The target was a DUF370 domain-containing protein from Heyndrickxia: MYLHVGEDVMVRADEIIAIIDKGSVNQSVIMQEFFQSKKKGMINLSKGKFKSLVITDHQHYLSPLSSSTLLKRLN

The starting nanobody, numbered sequentially along its chain, was: QLQLVESGGGLVQAGGSMRLSCAASGFSEDDEMGWHRQAPGKQRELVAKIWLLLTSYDDSVKGRFTISRDNTKNTVYLQMNSLKVEDTAVYYCAAGVITAYSDTIYWGQGTQVTVSS

Predicted complex (target, then binder):
Amino acid sequence: MYLHVGEDVMVRADEIIAIIDKGSVNQSVIMQEFFQSKKKGMINLSKGKFKSLVITDHQHYLSPLSSSTLLKRLN
Amino acid sequence: QLQLVESGGGLVQAGGSMRLSCAASGFSEDDEMGWHRQAPGKQRELVAKIWLLLTSYDDSVKGRFTISRDNTKNTVYLQMNSLKVEDTAVYYCAAGVITAYSDTIYWGQGTQVTVSS
Repeated sequence: MYLHVGEDVMVRADEIIAIIDKGSVNQSVIMQEFFQSKKKGMINLSKGKFKSLVITDHQHYLSPLSSSTLLKRLN
Repeated sequence: QLQLVESGGGLVQAGGSMRLSCAASGFSEDDEMGWHRQAPGKQRELVAKIWLLLTSYDDSVKGRFTISRDNTKNTVYLQMNSLKVEDTAVYYCAAGVITAYSDTIYWGQGTQVTVSS
């Protein structure tokens, strides 16, 4: 099963480790430090502000879709 | 329209204090903001940066300089205390914008800070 995470990008659902809401990042220094340490290797799929962070086994994505939207698509 | 406009520079005696402001039209707290400086004959160097709750500083300014942000005014500040002659430079406001297409840094025009002994 594949999840559309923005643009033309599909991710295998079984490779997804976490879907993190941007609001959680905004309130957590630990999450902000993680983001800064990884941002060069992330794929940004948003044209503006991202709404969620999708963590997989191989790649991390900045998605224009909210975590609630992505979670609904998985169900 | 994205625009960065610095203000607050000038002449100050060593040991003094000065506050720089950067009006950051079109940017948000999601954008990484920072202050850089360039002394005559030297490369531009990072002084301080802020993203959300996270701040960081060059070792040469830790404990003396404080970066802050007022999101209601779209303004980034650099409070500079205990100024030294080696802090003399043009100070630039910078903003990092990350898109699917590029990582882009936007620069202001700079404001001169001169510290006299």

All structures and effects on binding were computed, and none was measured experimentally.

## Mutant 1: L52N, D103S

L52N in CDR2 and D103S in CDR3 were made in the starting nanobody, whose contacts could not be reliably modelled. The predicted change in binding was a decrease. The mutant could not be placed on the target either, leaving the cause unknown.

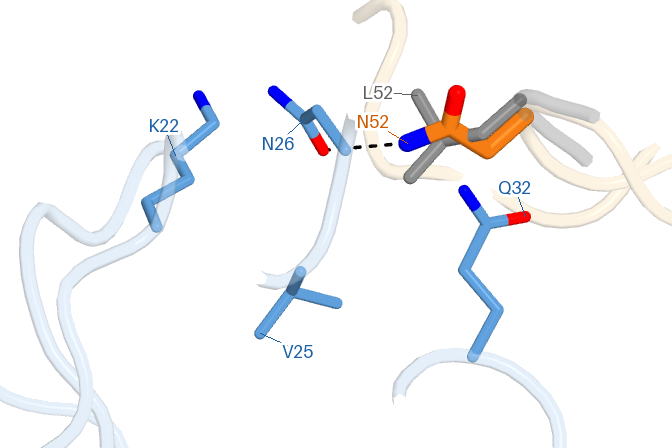
Binder substitution L52N is shown with the old side chain in gray, the new one in orange, and target K22, V25, N26 and Q32 in blue. The close-ups each come from a single predicted structure, whose polar contacts are dashed; the discussion ignores those that don't recur across predictions.

## Mutant 2: L53R, L54I, A100G

L53R added a charge to CDR2, L54I moved a side-chain branch, and A100G removed a methyl group from CDR3, all at positions without known contacts. The result was a loss of predicted binding relative to the starting design. No dependable complex emerged to explain it.

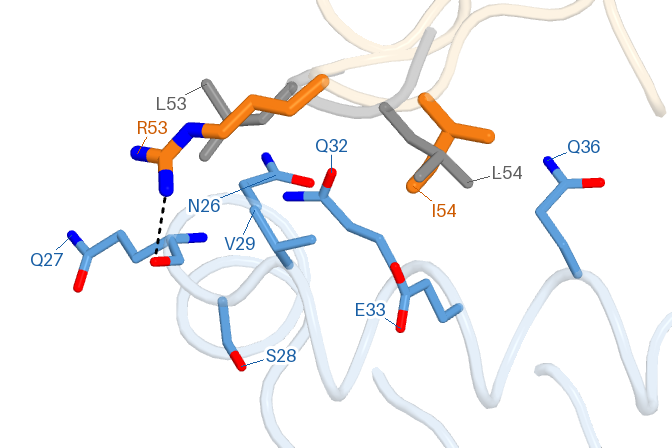
L53R and L54I are shown with target N26, V29, Q32 and E33.

## Mutant 3: L52N

L52N alone exchanged a hydrophobic side chain for a polar amide. The variant showed reduced predicted binding. Its placement remained uncertain, but the comparison suggested that leucine suited this position better.

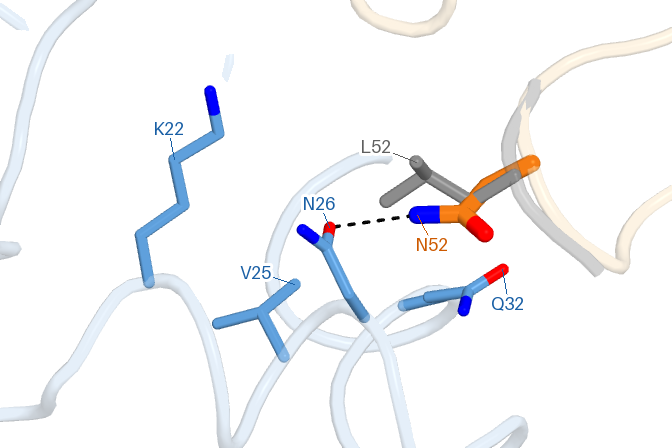
L52N is shown with target K22, V25, N26 and Q32.

## Mutant 4: D103E

D103E lengthened an acidic CDR3 side chain by one methylene group. The variant was predicted to bind more tightly than the starting nanobody and became the working design. The complex was now well defined, with binder E103 forming a salt bridge to target K39. The added reach probably helped the carboxylate meet this lysine.

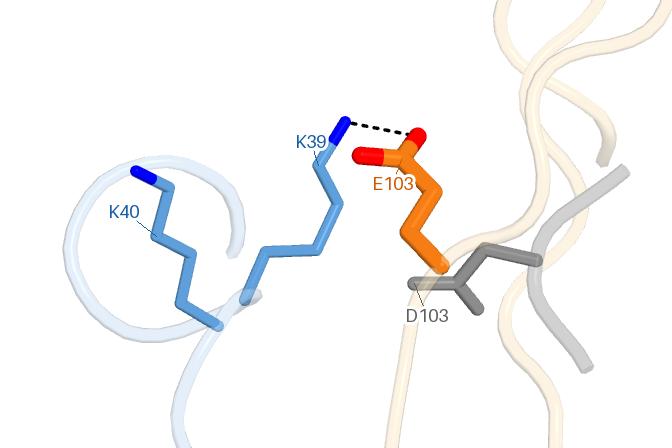
D103E is shown with target K39 and K40.

## Mutant 5: E32D, L52S

E32D shortened a CDR1 residue that also formed a salt bridge with target K39, while L52S replaced a leucine resting against target N26 and Q32. The predicted change in binding was a large decrease, and the mutant had no reliable placement. Lost leucine packing would fit the L52N result, although the shorter acid may have contributed.

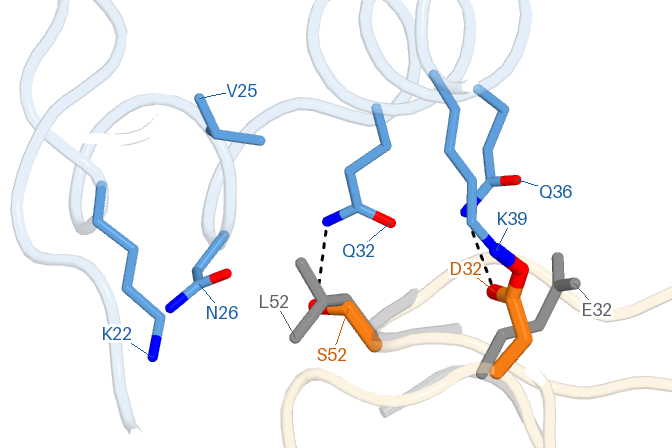
L52S and E32D are shown with target V25, N26, Q32 and K39.

## Mutant 6: W51H, L53Q

W51H and L53Q made CDR2 more polar. W51 had packed against target Q32, F35 and Q36, and L53 against target V29 and Q32, with a backbone hydrogen bond to the latter. Predicted binding fell far below that of the working design. New contacts could not be assigned, but this helical part of the target plausibly favored larger nonpolar surfaces.

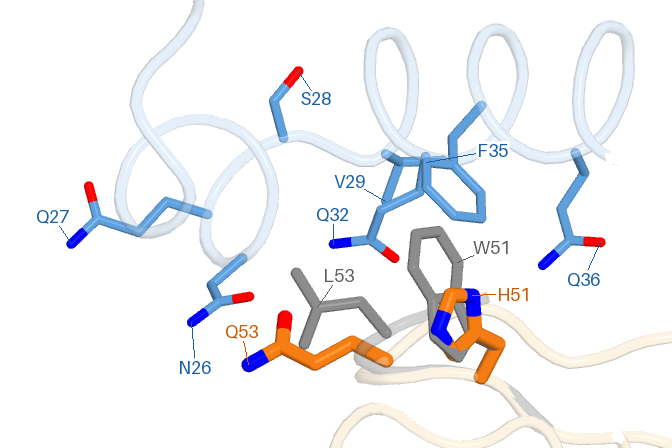
W51H and L53Q are overlaid on the working design's pose beside target V29, Q32, F35 and Q36.

## Mutant 7: L53G, I98T, A100S

L53G removed the side chain lying against target V29 and Q32, and I98T and A100S altered CDR3. I98 had contacted target F35, K39 and L62, and both I98 and A100 had made backbone hydrogen bonds to target N44. The variant showed greatly reduced predicted binding. Its orientation was unresolved, possibly because two loops lost hydrophobic packing at once.

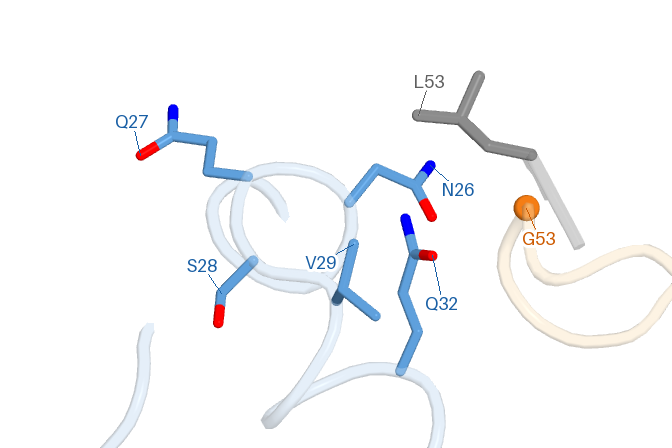
L53G is shown with target N26, V29 and Q32.

## Mutant 8: W51L, A100W

W51L removed the aromatic ring beside target Q32, F35 and Q36, and A100W added one where the binder backbone paired with target N44. The variant was predicted to bind far less tightly than the working design. No trustworthy structure was available to distinguish lost packing at position 51 from a poor fit at position 100.

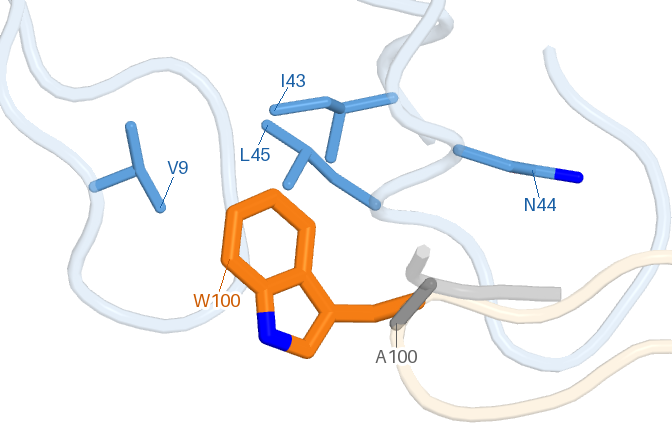
A100W is shown with target V9, I43, N44 and L45.

## Mutant 9: D30E, I98N

D30E extended the CDR1 acid paired with target K22, and I98N put an amide in place of the isoleucine touching target F35, K39 and L62. The computed effect on binding was a decrease, with no clear binding mode. A polar group may have been costly in this largely nonpolar patch, or the longer acid may have disturbed the salt bridge.

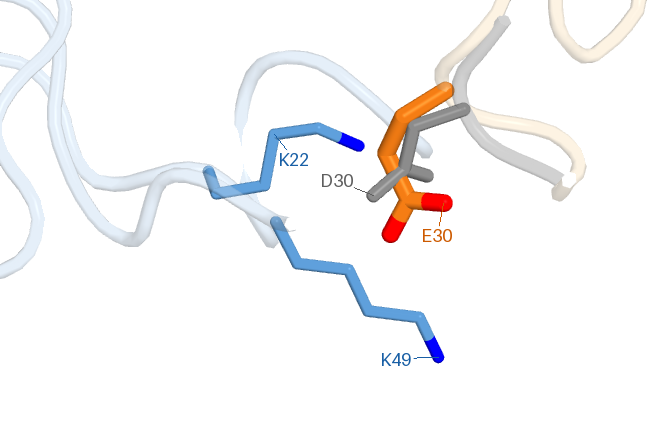
D30E is overlaid on the working design's pose beside target K22 and K49.

## Mutant 10: L54I, I98S

L54I reshaped a residue contacting target Q32 and E33, while I98S shortened the side chain facing target F35 and L62. The result was a large predicted loss relative to the working design. The complex was poorly defined, as with the earlier polar replacements of binder I98, suggesting a need for hydrophobic bulk there.

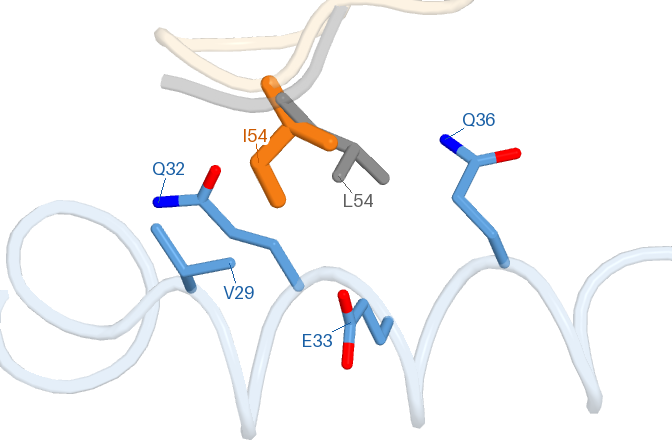
L54I is overlaid on the working design's pose beside target V29, Q32, E33 and Q36.

## Mutant 11: S28T, L53G, I98V

S28T changed a CDR1 residue that grazed target K49. L53G deleted the side chain against target V29 and Q32, and I98V trimmed the one against target F35, K39 and L62. The variant showed sharply reduced predicted binding and could not be positioned reliably. Reduced packing was a likely cause, although the effect of the conservative valine could not be separated from that of the glycine.

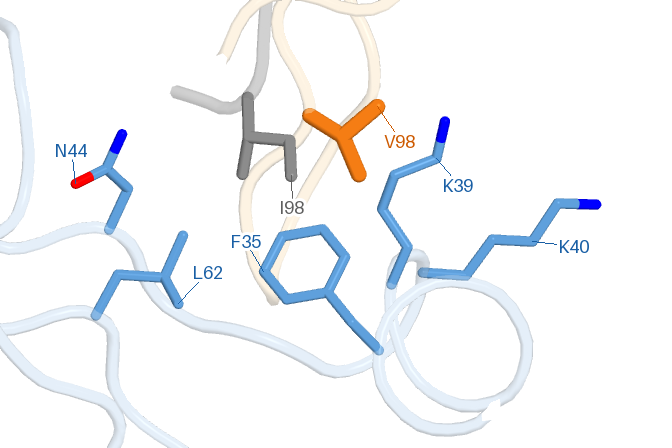
I98V is overlaid on the working design's pose beside target F35, K39, N44 and L62.

## Mutant 12: L53R, L54I

L53R and L54I replaced adjacent leucines that together covered target V29, Q32 and E33. The modelled binding was far weaker than for the working design, and the new contacts were uncertain. A charged arginine may have been a poor substitute for leucine beside the nonpolar target V29.

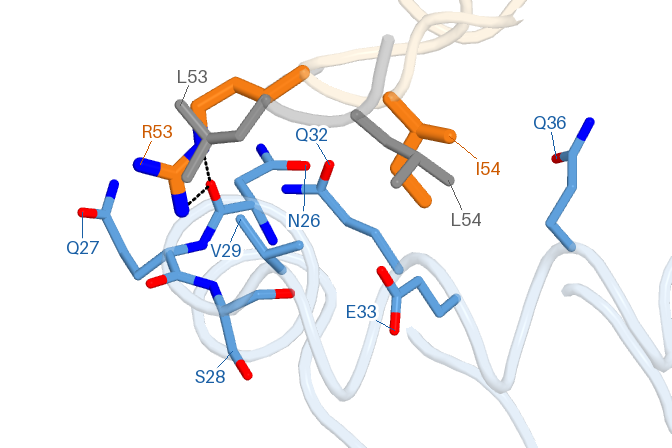
L53R and L54I are shown with target N26, V29, Q32 and E33.

## Mutant 13: L54I, A100R

L54I, at the contact with target Q32 and E33, was combined with A100R, at the backbone pairing with target N44. The predicted change in binding was an increase, and both substitutions entered the working design.

Binder R100 kept the backbone hydrogen bond, formed salt bridges with target E7 and D8, and lay against target I43 and L45. The nanobody shifted, with I54 now touching target V25 and Q32. Binder E29 and D30 gained contact with target K49, including a salt bridge from E29. Binder W51 and L52 both left target Q32, and L52 also left target N26. Arginine's ability to reach the acidic loop offered a plausible explanation, but neither substitution was tested alone.

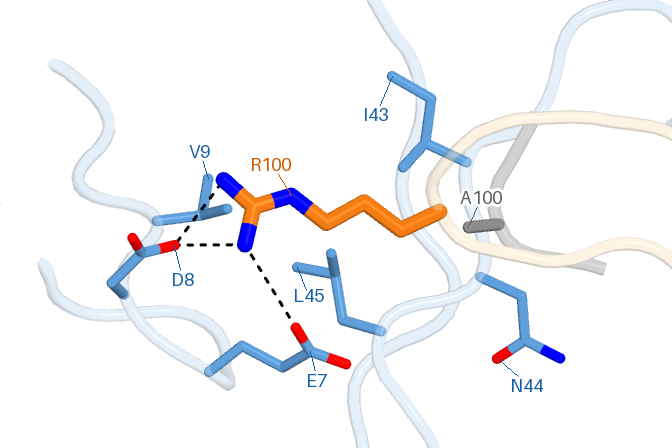
A100R is shown with target E7, D8, I43, N44 and L45.

## Mutant 14: D30G, L52N, R100N

D30G, L52N and R100N altered all three binding loops. D30 had formed a salt bridge with target K22, touched K49 and F50, and hydrogen-bonded to the F50 backbone. L52 had packed against target V25 and F50, and R100 had paired with target E7 and D8. The result was a large loss in predicted binding, with no settled placement. Removing two complementary charges and a hydrophobic contact together probably accounted for it.

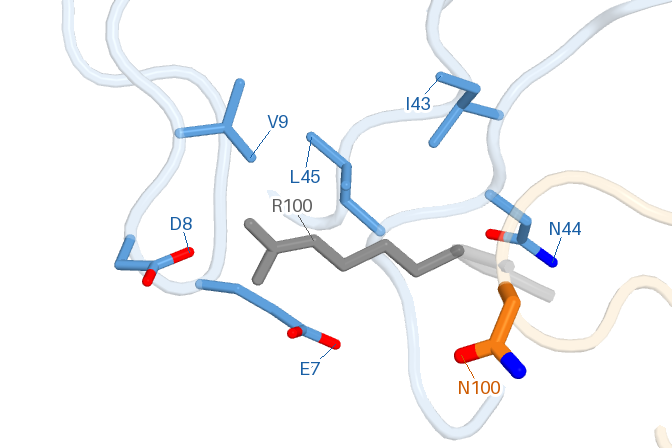
R100N is overlaid on the working design's pose beside target E7, D8, I43, N44 and L45.

## Mutant 15: S56N, S102G

S56N in CDR2 and S102G in CDR3 replaced serines that had no consistent target contact. The variant showed improved predicted binding and became the working design. Binder N56 only brushed target Q36 and G102 made no lasting contact, while binder I98 gained packing against target M42. These small changes did not clearly explain the gain.

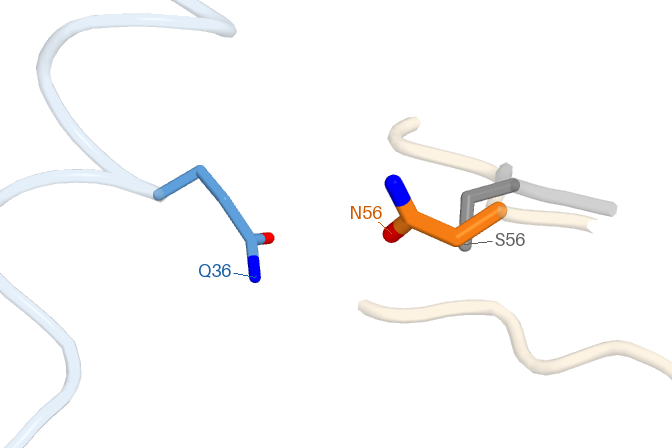
S56N is shown with target Q36.

## Mutant 16: S28N, E32G, G96D

S28N changed a residue lying against target G48, E32G removed an acid paired with target K39, and G96D added an acid at a CDR3 position without stable contacts. The variant was predicted to bind more tightly than the working design, and all three substitutions were carried forward.

Binder D96 now formed the salt bridge to target K39, while G32 made no regular contact and E103 lost its own bridge. Binder N28 only skimmed target G48, and I98 gained packing against target L62. Position 96 may have offered a better approach to the lysine, although its contribution was not isolated.

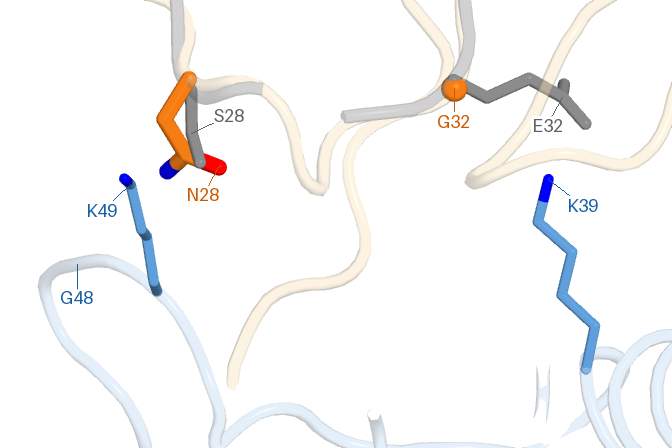
E32G and S28N are shown with target K39, G48 and K49.

## Mutant 17: N28V

N28V placed a branched nonpolar side chain at the marginal contact with target G48. The computed change in binding was a decrease. V28 made no persistent contact. Binder F27 gained packing against target K49 as D30 lost it, and binder I54 lost contact with target Q36. The effect may therefore have been indirect, through the conformation of CDR1.

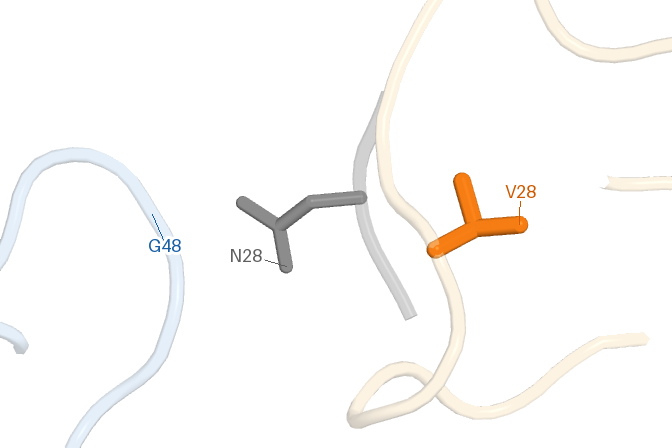
N28V is shown with target G48.

## Mutant 18: W51E

W51E replaced the tryptophan packed against target F35, K39 and M42 with an acid. The result was a predicted loss relative to the working design. E51 still touched target F35 and K39, and added a salt bridge to K39 and a hydrogen bond to Q36. However, it did not reach target M42. Elsewhere, binder I54 left target Q36 and R100 gained packing against target L45. The new polar bonds apparently did not compensate for the broad aromatic surface.

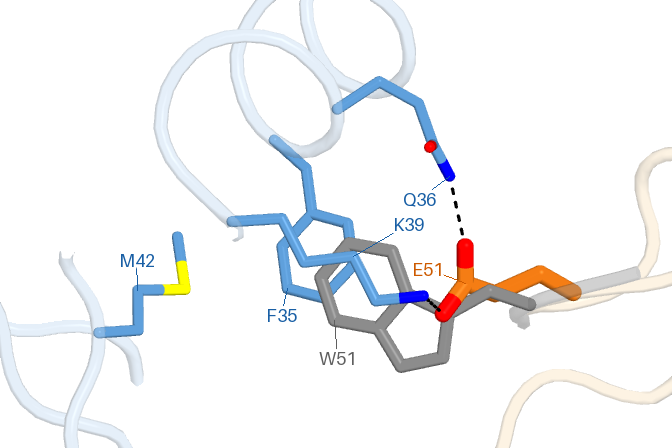
W51E is shown with target F35, Q36, K39 and M42.

## Final design and target preferences

Mutant 16 was the best design overall, with far better predicted binding than the start and a confidently modelled interface. It carried S28N, E32G, L54I, S56N, G96D, A100R, S102G and D103E.

Its sequence was: QLQLVESGGGLVQAGGSMRLSCAASGFNEDDGMGWHRQAPGKQRELVAKIWLLITNYDDSVKGRFTISRDNTKNTVYLQMNSLKVEDTAVYYCAADVITRYGETIYWGQGTQVTVSS

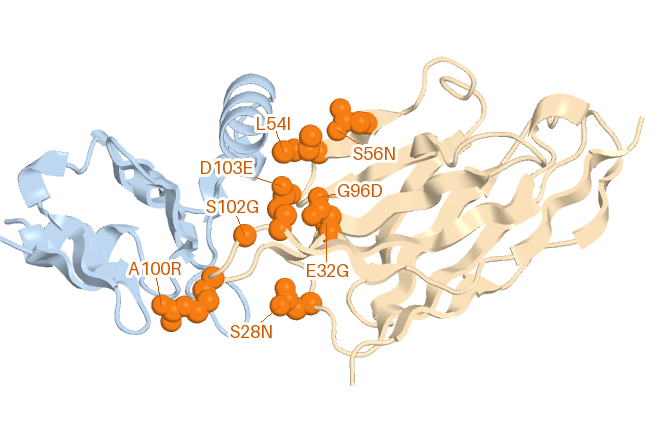
The final complex is shown with the target in pale blue, the binder in pale orange, and side chains that differ from the start as orange spheres.

The predictions favored a hydrophobic center bordered by complementary charges. In CDR2, this meant an aromatic W51 against target F35, K39 and M42, with aliphatic residues at positions 52 to 54 covering target V25, N26, Q32, Q36 and F50. In CDR3, a nonpolar I98 packed against target M42, I43 and L62, while the backbone of binder residues 98 to 100 hydrogen-bonded to target N44. Around this center, the binder acids E29, D30 and D96 met target K49, K22 and K39, respectively, and the long, basic R100 met target E7 and D8.

The predictions disfavored smaller or more polar residues at binder positions 51, 52, 53 and 98, as well as valine at 28. Single substitutions supported this at 28, 51 and 52, whereas the evidence at 53 and 98 came only from combinations. An acidic partner for target K39 was favored, but not at the expense of the tryptophan at position 51.